The starting design is a three-helix minibinder of 79 residues, modelled against a cyclic nucleotide-binding domain-containing protein from Micrococcales. Its first two helices form most of the interface, and the third rests against one edge.

Target sequence: MDRSVDSLDVDIALLRKVPMLRPLPLPSIEQLARGLEPVAVPAGSAVFTQGDVGDRYYVIASGDADVVGDGRVVATLGPGEGFGEIALLRRTRRTASVVARSPLELQSLGSEHFLPVVLGYTPSATEAASTVEDLLHRYEPTEPHGEPPPPAP

Starting design: SNAWREFEIETSLREIEEEFKDEEVSIEEKAYQVGAMFIIFGILAIEEEGSEKLEKLRKRAKKLLKELEKMIKKEAKKQ

Backbone model:
């Protein structure tokens, strides 16, 4: 009974509002929607603070949030906007705080749900990442299993 | 909005540029960080915004890629 078709459709519609997720094919966006976990954050509370270890991506379903960097508000985010992807992609601590300006309803995704889907559908990013992976592979003197390296980009 | 994306990208590049000066940071870690930045730019290309600032930031990332290639080639010659 949970995750009914109506609930999934609402979640898909929310994800489609996010520019980087909008072009994903239906099976991929549906996969993301099935991994969403709702989070409520009171006004004035931080979703996360600069320097935190974090591994979740967030999309705003309702409310507004401030991005605070270097001691000042650098942006305000609203419904249909996502945040937190850079820390996941770089494997780094949060480089800014995100603070609820009003009561927030968020949908969140763990990195295990977010990264495989998003990385699979960005051809220019895949090409660049393959170039770096090929350089790293060539630098390693020996492979444990003798697998051939991927083709150079 | 683009303002916060530009802030996060510039902050990331500054951190990576400092990591490139640090000899204790492995070539593997430097390569990972450059790859992550290009993935991030690839993700943002979908928005097709002609921000002059984003293009300058992309050029900084391309410069890091060239520096990385030089580091990898130099390390390979030591072997």
């Amino acid at each position: 009974m949970d995750r009914s078709v109506d609930s999934l459709d609402v979640d898909i519609a929310l994800l489609r509002k996010v520019p980087m997720l909008r072009p994903l094919p239906l099976p991929s966006i549906e996969q993301l929607a099935r991994g969403l976990e709702p989070v409520a954050v009171p006004a004035g509370s931080a979703v996360f603070t600069q320097g935190d270890v974090g591994d979740r991506y967030y999309v705003i379903a309702s409310g507004d949030a401030d991005v605070v960097g270097d001691g000042r508000v650098v942006a305000t985010l609203g419904p249909g906007e996502g945040f937190g992807e850079i820390a996941l992609l770089r494997r780094t601590r949060r480089t800014a705080s995100v603070v609820a300006r009003s009561p927030l309803e968020l949908q969140s995704l763990g990195s295990e749900h977010f990264l495989p889907v998003v990385l699979g559908y960005t051809p220019s990013a895949t090409e660049a990442a393959s170039t770096v992976e090929d350089l790293l592979h060539r630098y390693e003197p020996t492979e444990p299993h003798g697998e051939p390296p991927p083709p150079a980009p | 909005s683009n303002a916060w994306r530009e802030f996060e990208i510039e902050t990331s590049l500054r951190e990576i540029e400092e990591e490139f000066k640090d000899e204790e940071v492995s070539i593997e870690e430097k390569a990972y960080q450059v790859g992550a930045m290009f993935i991030i730019f690839g993700i943002l290309a979908i928005e097709e915004e002609g921000s002059e600032k984003l293009e300058k930031l992309r050029k900084r990332a391309k410069k890091l890629l060239k520096e990385l290639e030089k580091m990898i080639k130099k390390e390979a010659k030591k072997q």

On binder helix 1, Trp4 lies in a hydrophobic patch formed by target Val67, Ala75, Leu77 and Phe83, while Phe7 covers target Gly69, Asp70 and Val74. Binder Ser12, Glu15 and Gln33 surround target Arg90 with hydrogen bonds and a salt bridge. Binder helix 2 lays Ile39, Ile40 and Ile43 across a largely nonpolar surface, and helix 3 reaches target Leu135 and Tyr139.

All structures here are predicted, and each binding outcome comes from scoring their interfaces, not from measurement. Each trial modifies the working design, the best found so far, and is compared with it. Substitutions are always in the binder.

Trial 1 makes Ala3→Gly + Glu15→Asp + Glu28→Ile + Gln33→Asn, and predicted affinity falls sharply. Asp15 and Asn33 keep their predecessors' chemistry but are each a methylene shorter, and they lose the salt bridge and hydrogen bonds to target Arg90. Ile28 gains contact with target Pro141. Insufficient reach is a plausible cause, although glycine may also destabilize helix 1.

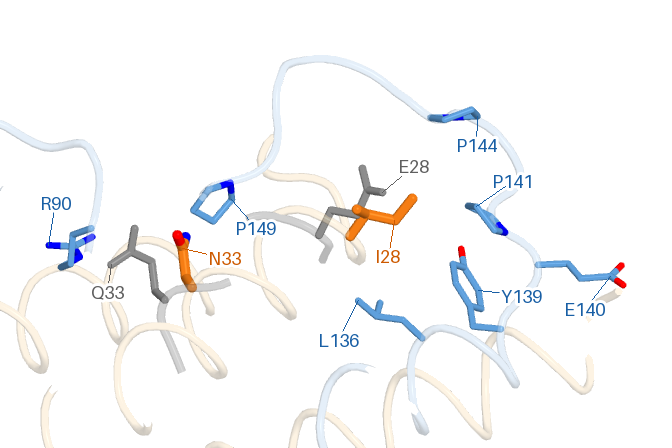
Glu28→Ile and Gln33→Asn with target Arg90, Tyr139 and Pro141; old side chains are gray, new ones orange and target residues blue. Here and below, any dashes link polar atoms that lie close in one sampled model; the text follows the consensus of the predictions, so the two can differ.

In trial 2, Thr11→Ile is predicted to be neutral and is not retained. Both β-branched side chains rest against target Thr95, which suggests that the binder's hydroxyl contributes little here.

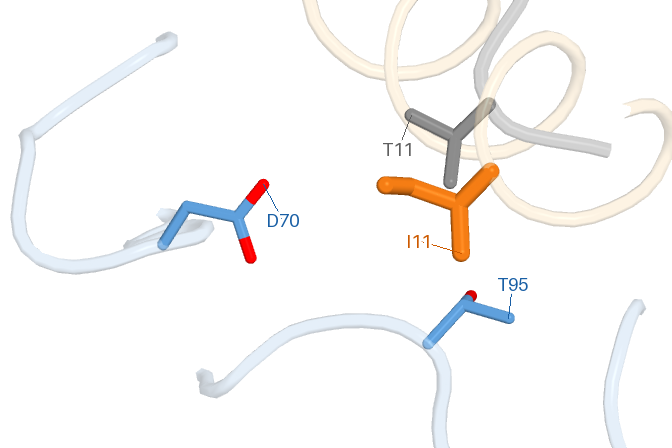
Thr11→Ile with target Asp70 and Thr95.

Trial 3 combines Phe7→Val + Glu19→Ser + Phe38→Trp + Ile46→Val and is far inferior by the score. Val7 no longer covers target Gly69, Asp70 and Val74, and Val46 only grazes target Pro23. Trp38 meets target Ala128 as phenylalanine does, while binder Gln33 loses its hydrogen bond to the backbone of target Arg90. Lost nonpolar coverage may explain the result, but no substitution is isolated.

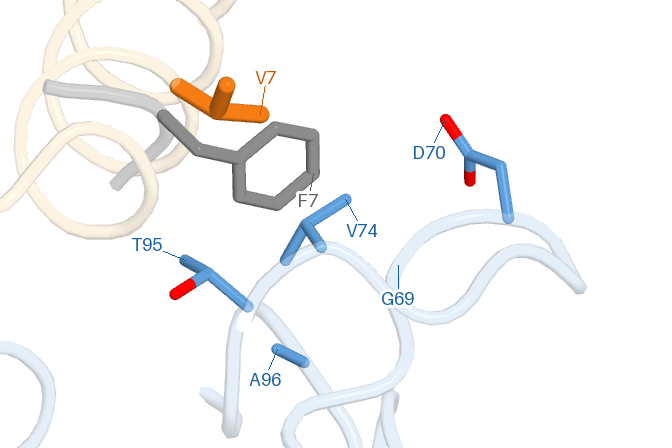
Phe7→Val with target Gly69, Asp70 and Val74.

Trial 4, Glu8→Arg + Ile16→Asn + Ala36→Val + Ile43→Tyr, is predicted to impair binding severely. Arg8 trades a hydrogen bond to target Thr95 for a salt bridge with target Glu85, and Tyr43 adds hydrogen bonds to target Thr122 and the Val118 backbone. However, binder Arg5 loses its own bridge to target Glu85, and binder Asn16 and Ser12 engage target Arg90 less fully. The new polar contacts appear to come at the expense of existing ones.

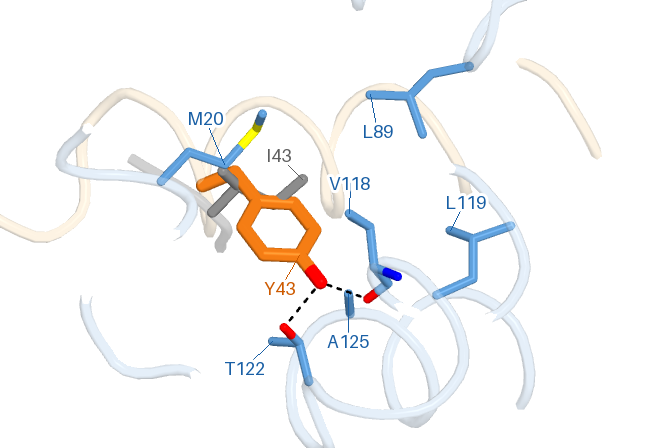
Ile43→Tyr with target Met20, Val118 and Thr122.

With Ile46→Trp in trial 5, predicted affinity is essentially unchanged. The indole keeps the contact with target Pro23 and spreads onto target Met20, Thr122 and Pro123. This wider footprint brings no evident advantage, and Ile46 stays.

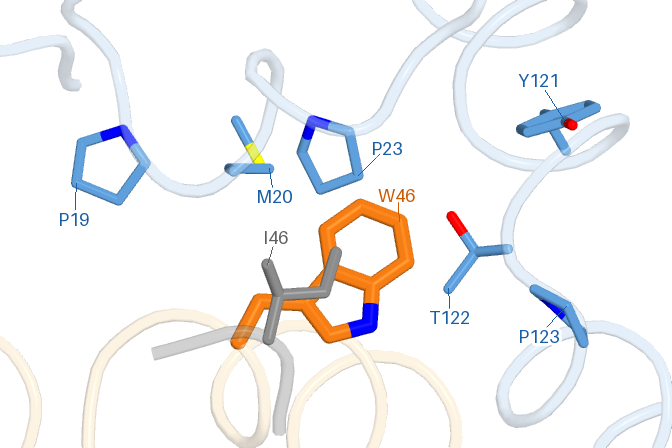
Ile46→Trp with target Met20, Pro23, Thr122 and Pro123.

Trial 6 introduces Ile9→Ala + Ile27→Thr + Gly42→Thr + Leu65→Val, which is predicted to be deleterious. Thr42 settles against target Thr122 and Ser124, which glycine scarcely reaches, but binder Ser12 loses its hydrogen bond to target Arg90. The other substituted positions have little or no target contact, so trimming their hydrophobic side chains may instead weaken the binder's own packing.

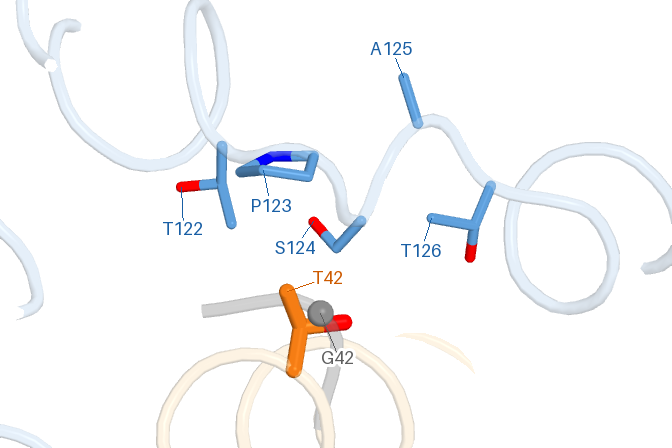
Gly42→Thr with target Thr122, Ser124 and Ala125.

In trial 7, Trp4→Asn + Ile9→Met + Glu15→Thr + Ala76→Val is inferior by the score. Small, polar Asn4 retains only Val67 of the target's hydrophobic patch, and uncharged Thr15 cannot form the salt bridge to target Arg90. Either loss could be responsible; Met9 and Val76 offer almost no contact in return.

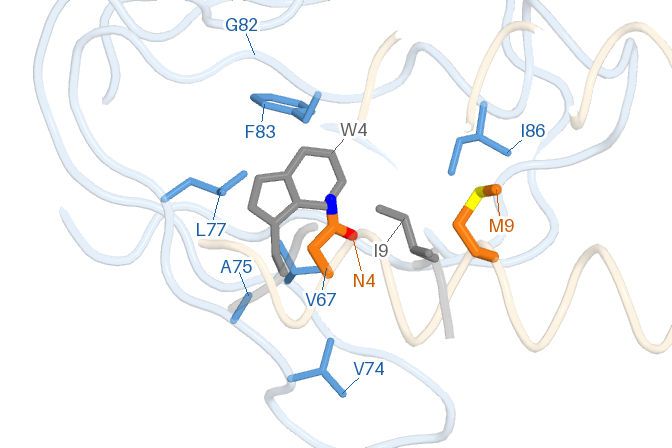
Trp4→Asn and Ile9→Met with target Val67, Leu77, Phe83 and Ile86.

Trial 8 makes Glu15→Arg + Ile27→Thr + Val34→Ile + Ile43→Leu, and predicted affinity falls. Leu43 adds contacts with target Leu89 and Thr122, but Arg15 puts a positive charge where target Arg90 had a negative partner. The lost salt bridge is the most evident explanation, though the other substitutions may contribute.

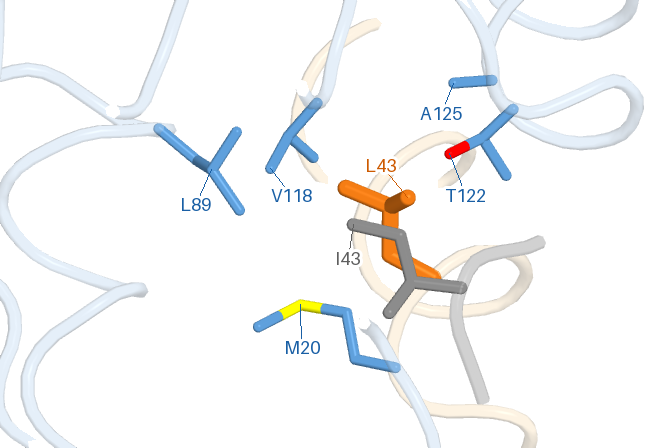
Ile43→Leu with target Met20, Leu89, Val118 and Thr122.

Glu75→Leu, in trial 9, is predicted to be neutral. Leucine meets target Tyr139, whereas glutamate has no steady partner. This contact near the binder's end may be too peripheral to matter, and the starting sequence remains the working design.

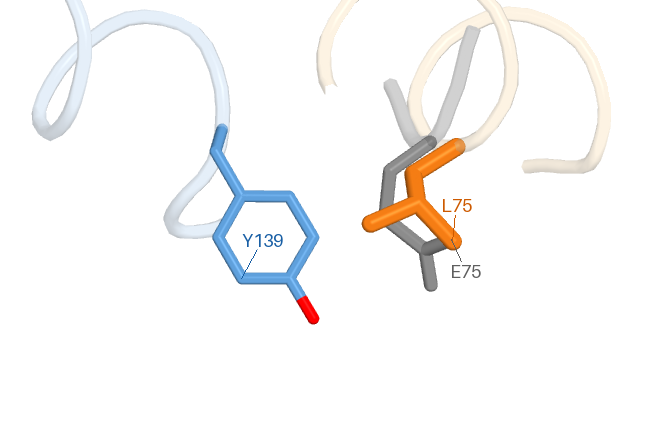
Glu75→Leu with target Tyr139.

Trial 10, Trp4→Met, is predicted to improve binding. Methionine gives up target Ala75 but keeps target Val67, Leu77 and Phe83, and elsewhere binder Ala76 closes against target Tyr139. A flexible nonpolar chain may fit the patch more easily than a rigid indole, while supplying hydrophobic surface that asparagine lacks. Met4 is carried into the working design.

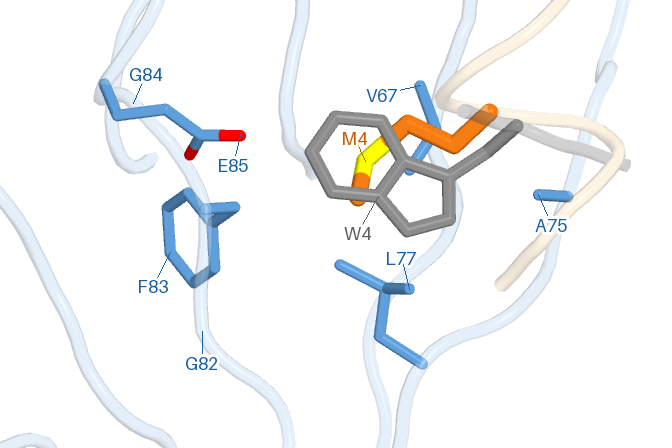
Trp4→Met with target Val67, Ala75, Leu77 and Phe83.

Trial 11 combines Ser12→Tyr + Ala31→Glu + Ile39→Phe + Ala76→Trp, and predicted affinity falls steeply. In the working design these positions touch target Arg90, Leu136, the Leu119 region and Tyr139, respectively. The variant cannot be placed reliably on the target, so its contacts are unknown. Every substitution adds bulk, which makes crowding a reasonable conjecture.

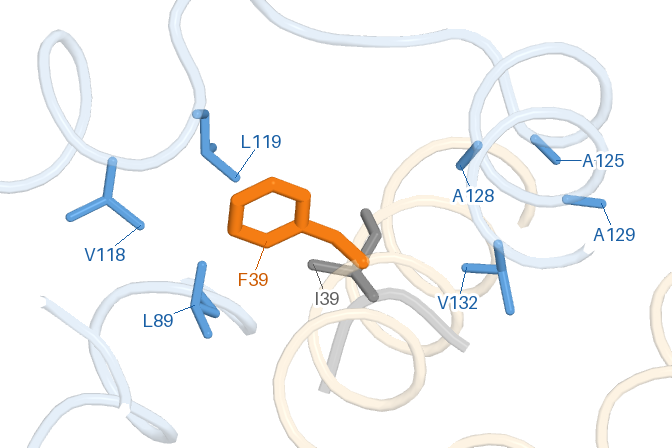
Ile39→Phe with target Leu119, Ala125 and Ala129.

In trial 12, Gln79→Val is about equal by the score and is set aside. The binder's terminal residue loses contact with target Pro141, and binder Tyr32 loses a hydrogen bond to target Arg91. Neither interaction seems essential.

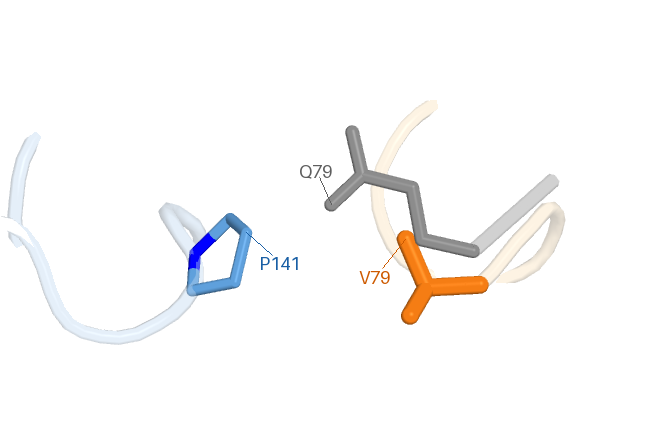
Gln79→Val with target Pro141.

Trial 13, Ser12→Thr + Glu28→Asp + Ala31→Val + Ile43→Met, is predicted to be strongly deleterious. Thr12 still touches target Arg90 but no longer hydrogen-bonds to it, and binder Glu8 loses its bond to target Thr95. Val31 stays against target Leu136, while Met43 adds target Ala125. Branching at the small positions 12 and 31 may displace the helices enough to disturb their polar contacts.

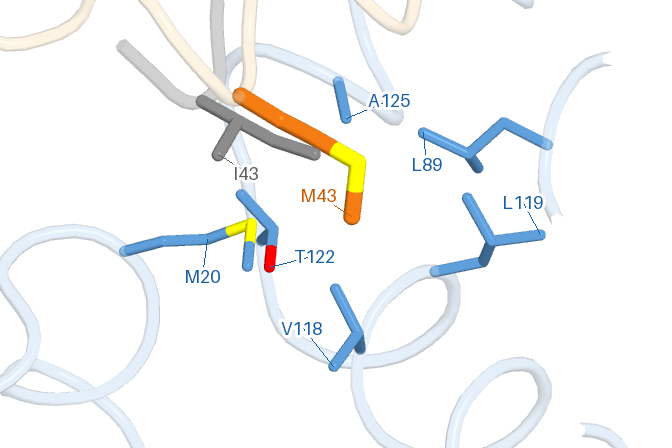
Ile43→Met with target Met20, Leu89, Val118 and Ala125.

With Arg5→Lys in trial 14, predicted affinity holds steady. Lysine preserves the salt bridge with target Glu85 but drops the hydrogen bond to the backbone of target Gly82, which therefore appears dispensable. The working design keeps arginine.

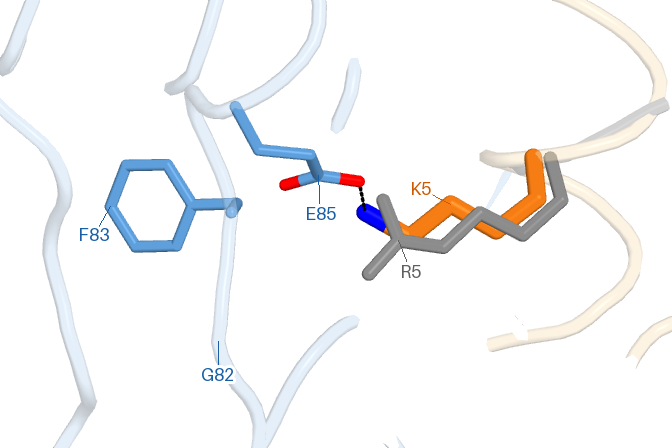
Arg5→Lys with target Gly82, Phe83 and Glu85.

Trial 15 introduces Phe7→Leu + Tyr32→Phe + Leu68→Glu + Ala76→Val and is markedly inferior by the score. Leu7 keeps target Val74 but loses target Gly69, Asp70 and Ala96. Phe32 stays against target Arg90 and Arg91 without tyrosine's hydrogen bonds, and helix 3 loses contacts with target Leu135 and Tyr139. Removal of the ring at position 7 and the new charge at position 68 are both possible causes.

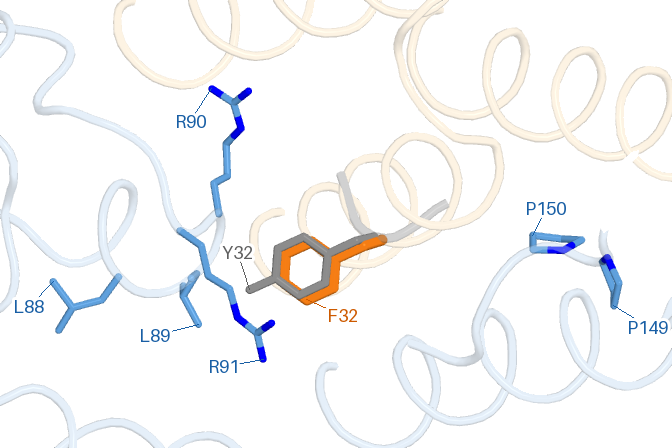
Tyr32→Phe with target Leu89, Arg90 and Arg91.

In trial 16, Phe7→Gln + Glu15→Gln + Val34→Tyr + Glu47→Asp is predicted to impair binding greatly. Gln7 makes no steady contact, Gln15 reduces the salt bridge with target Arg90 to a hydrogen bond, and the shorter Asp47 leaves target Pro19 and Met20. These effects cannot be separated, but replacing Phe7 or Glu15 again accompanies a decline.

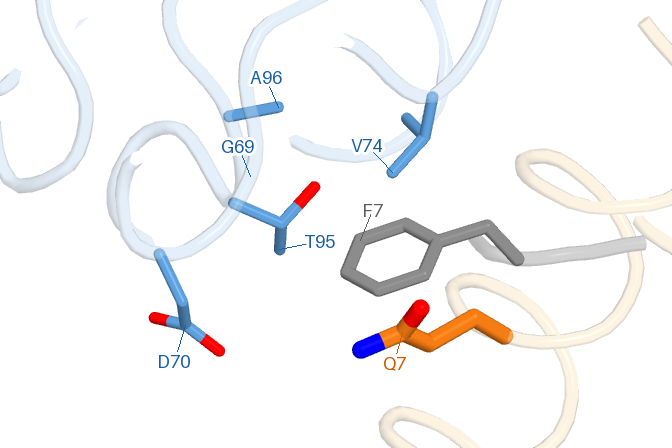
Phe7→Gln with target Gly69, Asp70, Val74 and Ala96.

Trial 17, Tyr32→Gln, is predicted to be neutral and is not adopted. Glutamine loses the hydrogen bonds to target Arg91 and the Leu89 backbone and only brushes that surface. Binder Met37 gains contact with target Arg90 and may compensate, or tyrosine may simply contribute less than its contacts suggest.

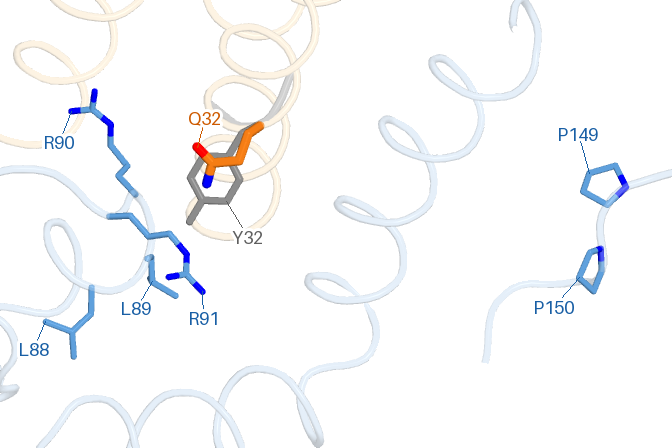
Tyr32→Gln with target Leu89, Arg90 and Arg91.

Trial 18 makes Arg5→Tyr + Tyr32→Phe + Glu47→Met + Ile72→Leu, and predicted affinity rises. Tyr5 replaces the salt bridge to target Glu85 with a hydrogen bond and close packing, while Phe32 keeps a ring against target Arg90 and Arg91. Met47 covers target Pro19 and Met20 without glutamate's hydrogen bond, and Leu72 adds target Leu136 to its contacts. Better nonpolar complementarity may outweigh the lost polar bonds, though no single substitution can be credited. All four enter the working design.

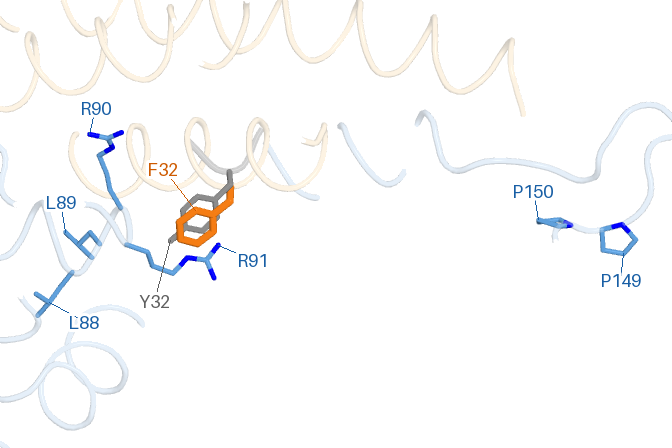
Tyr32→Phe with target Leu88, Leu89, Arg90 and Arg91.

In trial 19, Ile43→Met leaves predicted affinity about the same, so Ile43 stays. Methionine reaches beyond target Met20 to target Leu89 and Val118 without evident benefit. Its neutrality here suggests that the decline in trial 13 arises from the accompanying substitutions, although the backgrounds differ.

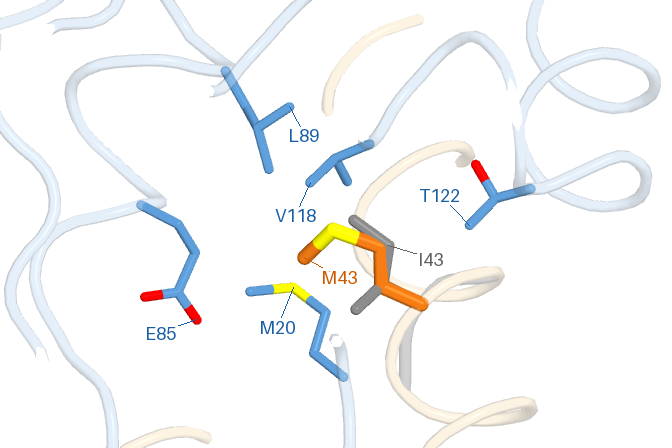
Ile43→Met with target Met20, Leu89 and Val118.

The best design overall is that of trial 18. It carries Trp4→Met + Arg5→Tyr + Tyr32→Phe + Glu47→Met + Ile72→Leu, is superior to the start by the score, and has a confidently predicted interface.

Final design: SNAMYEFEIETSLREIEEEFKDEEVSIEEKAFQVGAMFIIFGILAIMEEGSEKLEKLRKRAKKLLKELEKMLKKEAKKQ

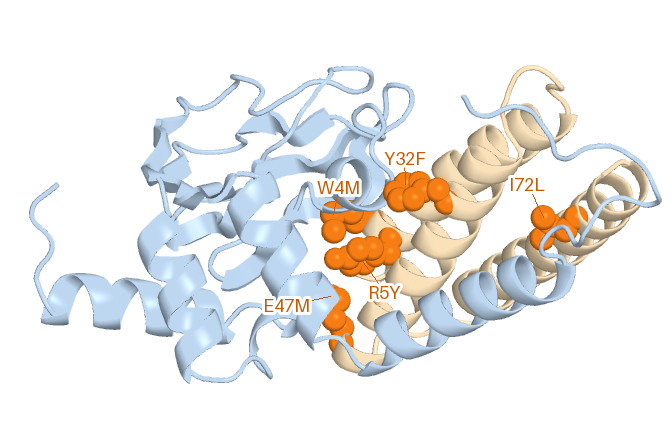
The final complex, with the target pale blue, the binder pale orange and side chains that differ from the start as orange spheres.

The predictions favor a binder that surrounds target Arg90 with well-placed polar groups: an acid of glutamate's length at position 15, a small hydroxyl side chain at 12 and glutamine at 33. On binder helix 1 they also favor flexible, hydrophobic Met4, an aromatic ring at 7, Glu8 beside target Thr95, and a hydrogen-bond donor at 5 for target Glu85. The gain from Met4 is isolated by a single substitution, whereas the other preferences are inferred mainly from combinations.

Elsewhere the favored surface is largely nonpolar. Binder Ile39, Ile40 and Ile43 line helix 2, small Ala31 and Ala36 sit close to the target, Met47 covers target Pro19 and Met20, and Leu72 meets target Leu135, Leu136 and Tyr139. Binder positions 11, 32, 43 and 46 tolerate some variation, and extra contact at 43, 46 or 75 brings no predicted gain by itself. The predictions disfavor combinations that shorten the partners of target Arg90, remove the negative charge at binder position 15 or the ring at 7, make position 4 small and polar, or enlarge positions 12 and 31.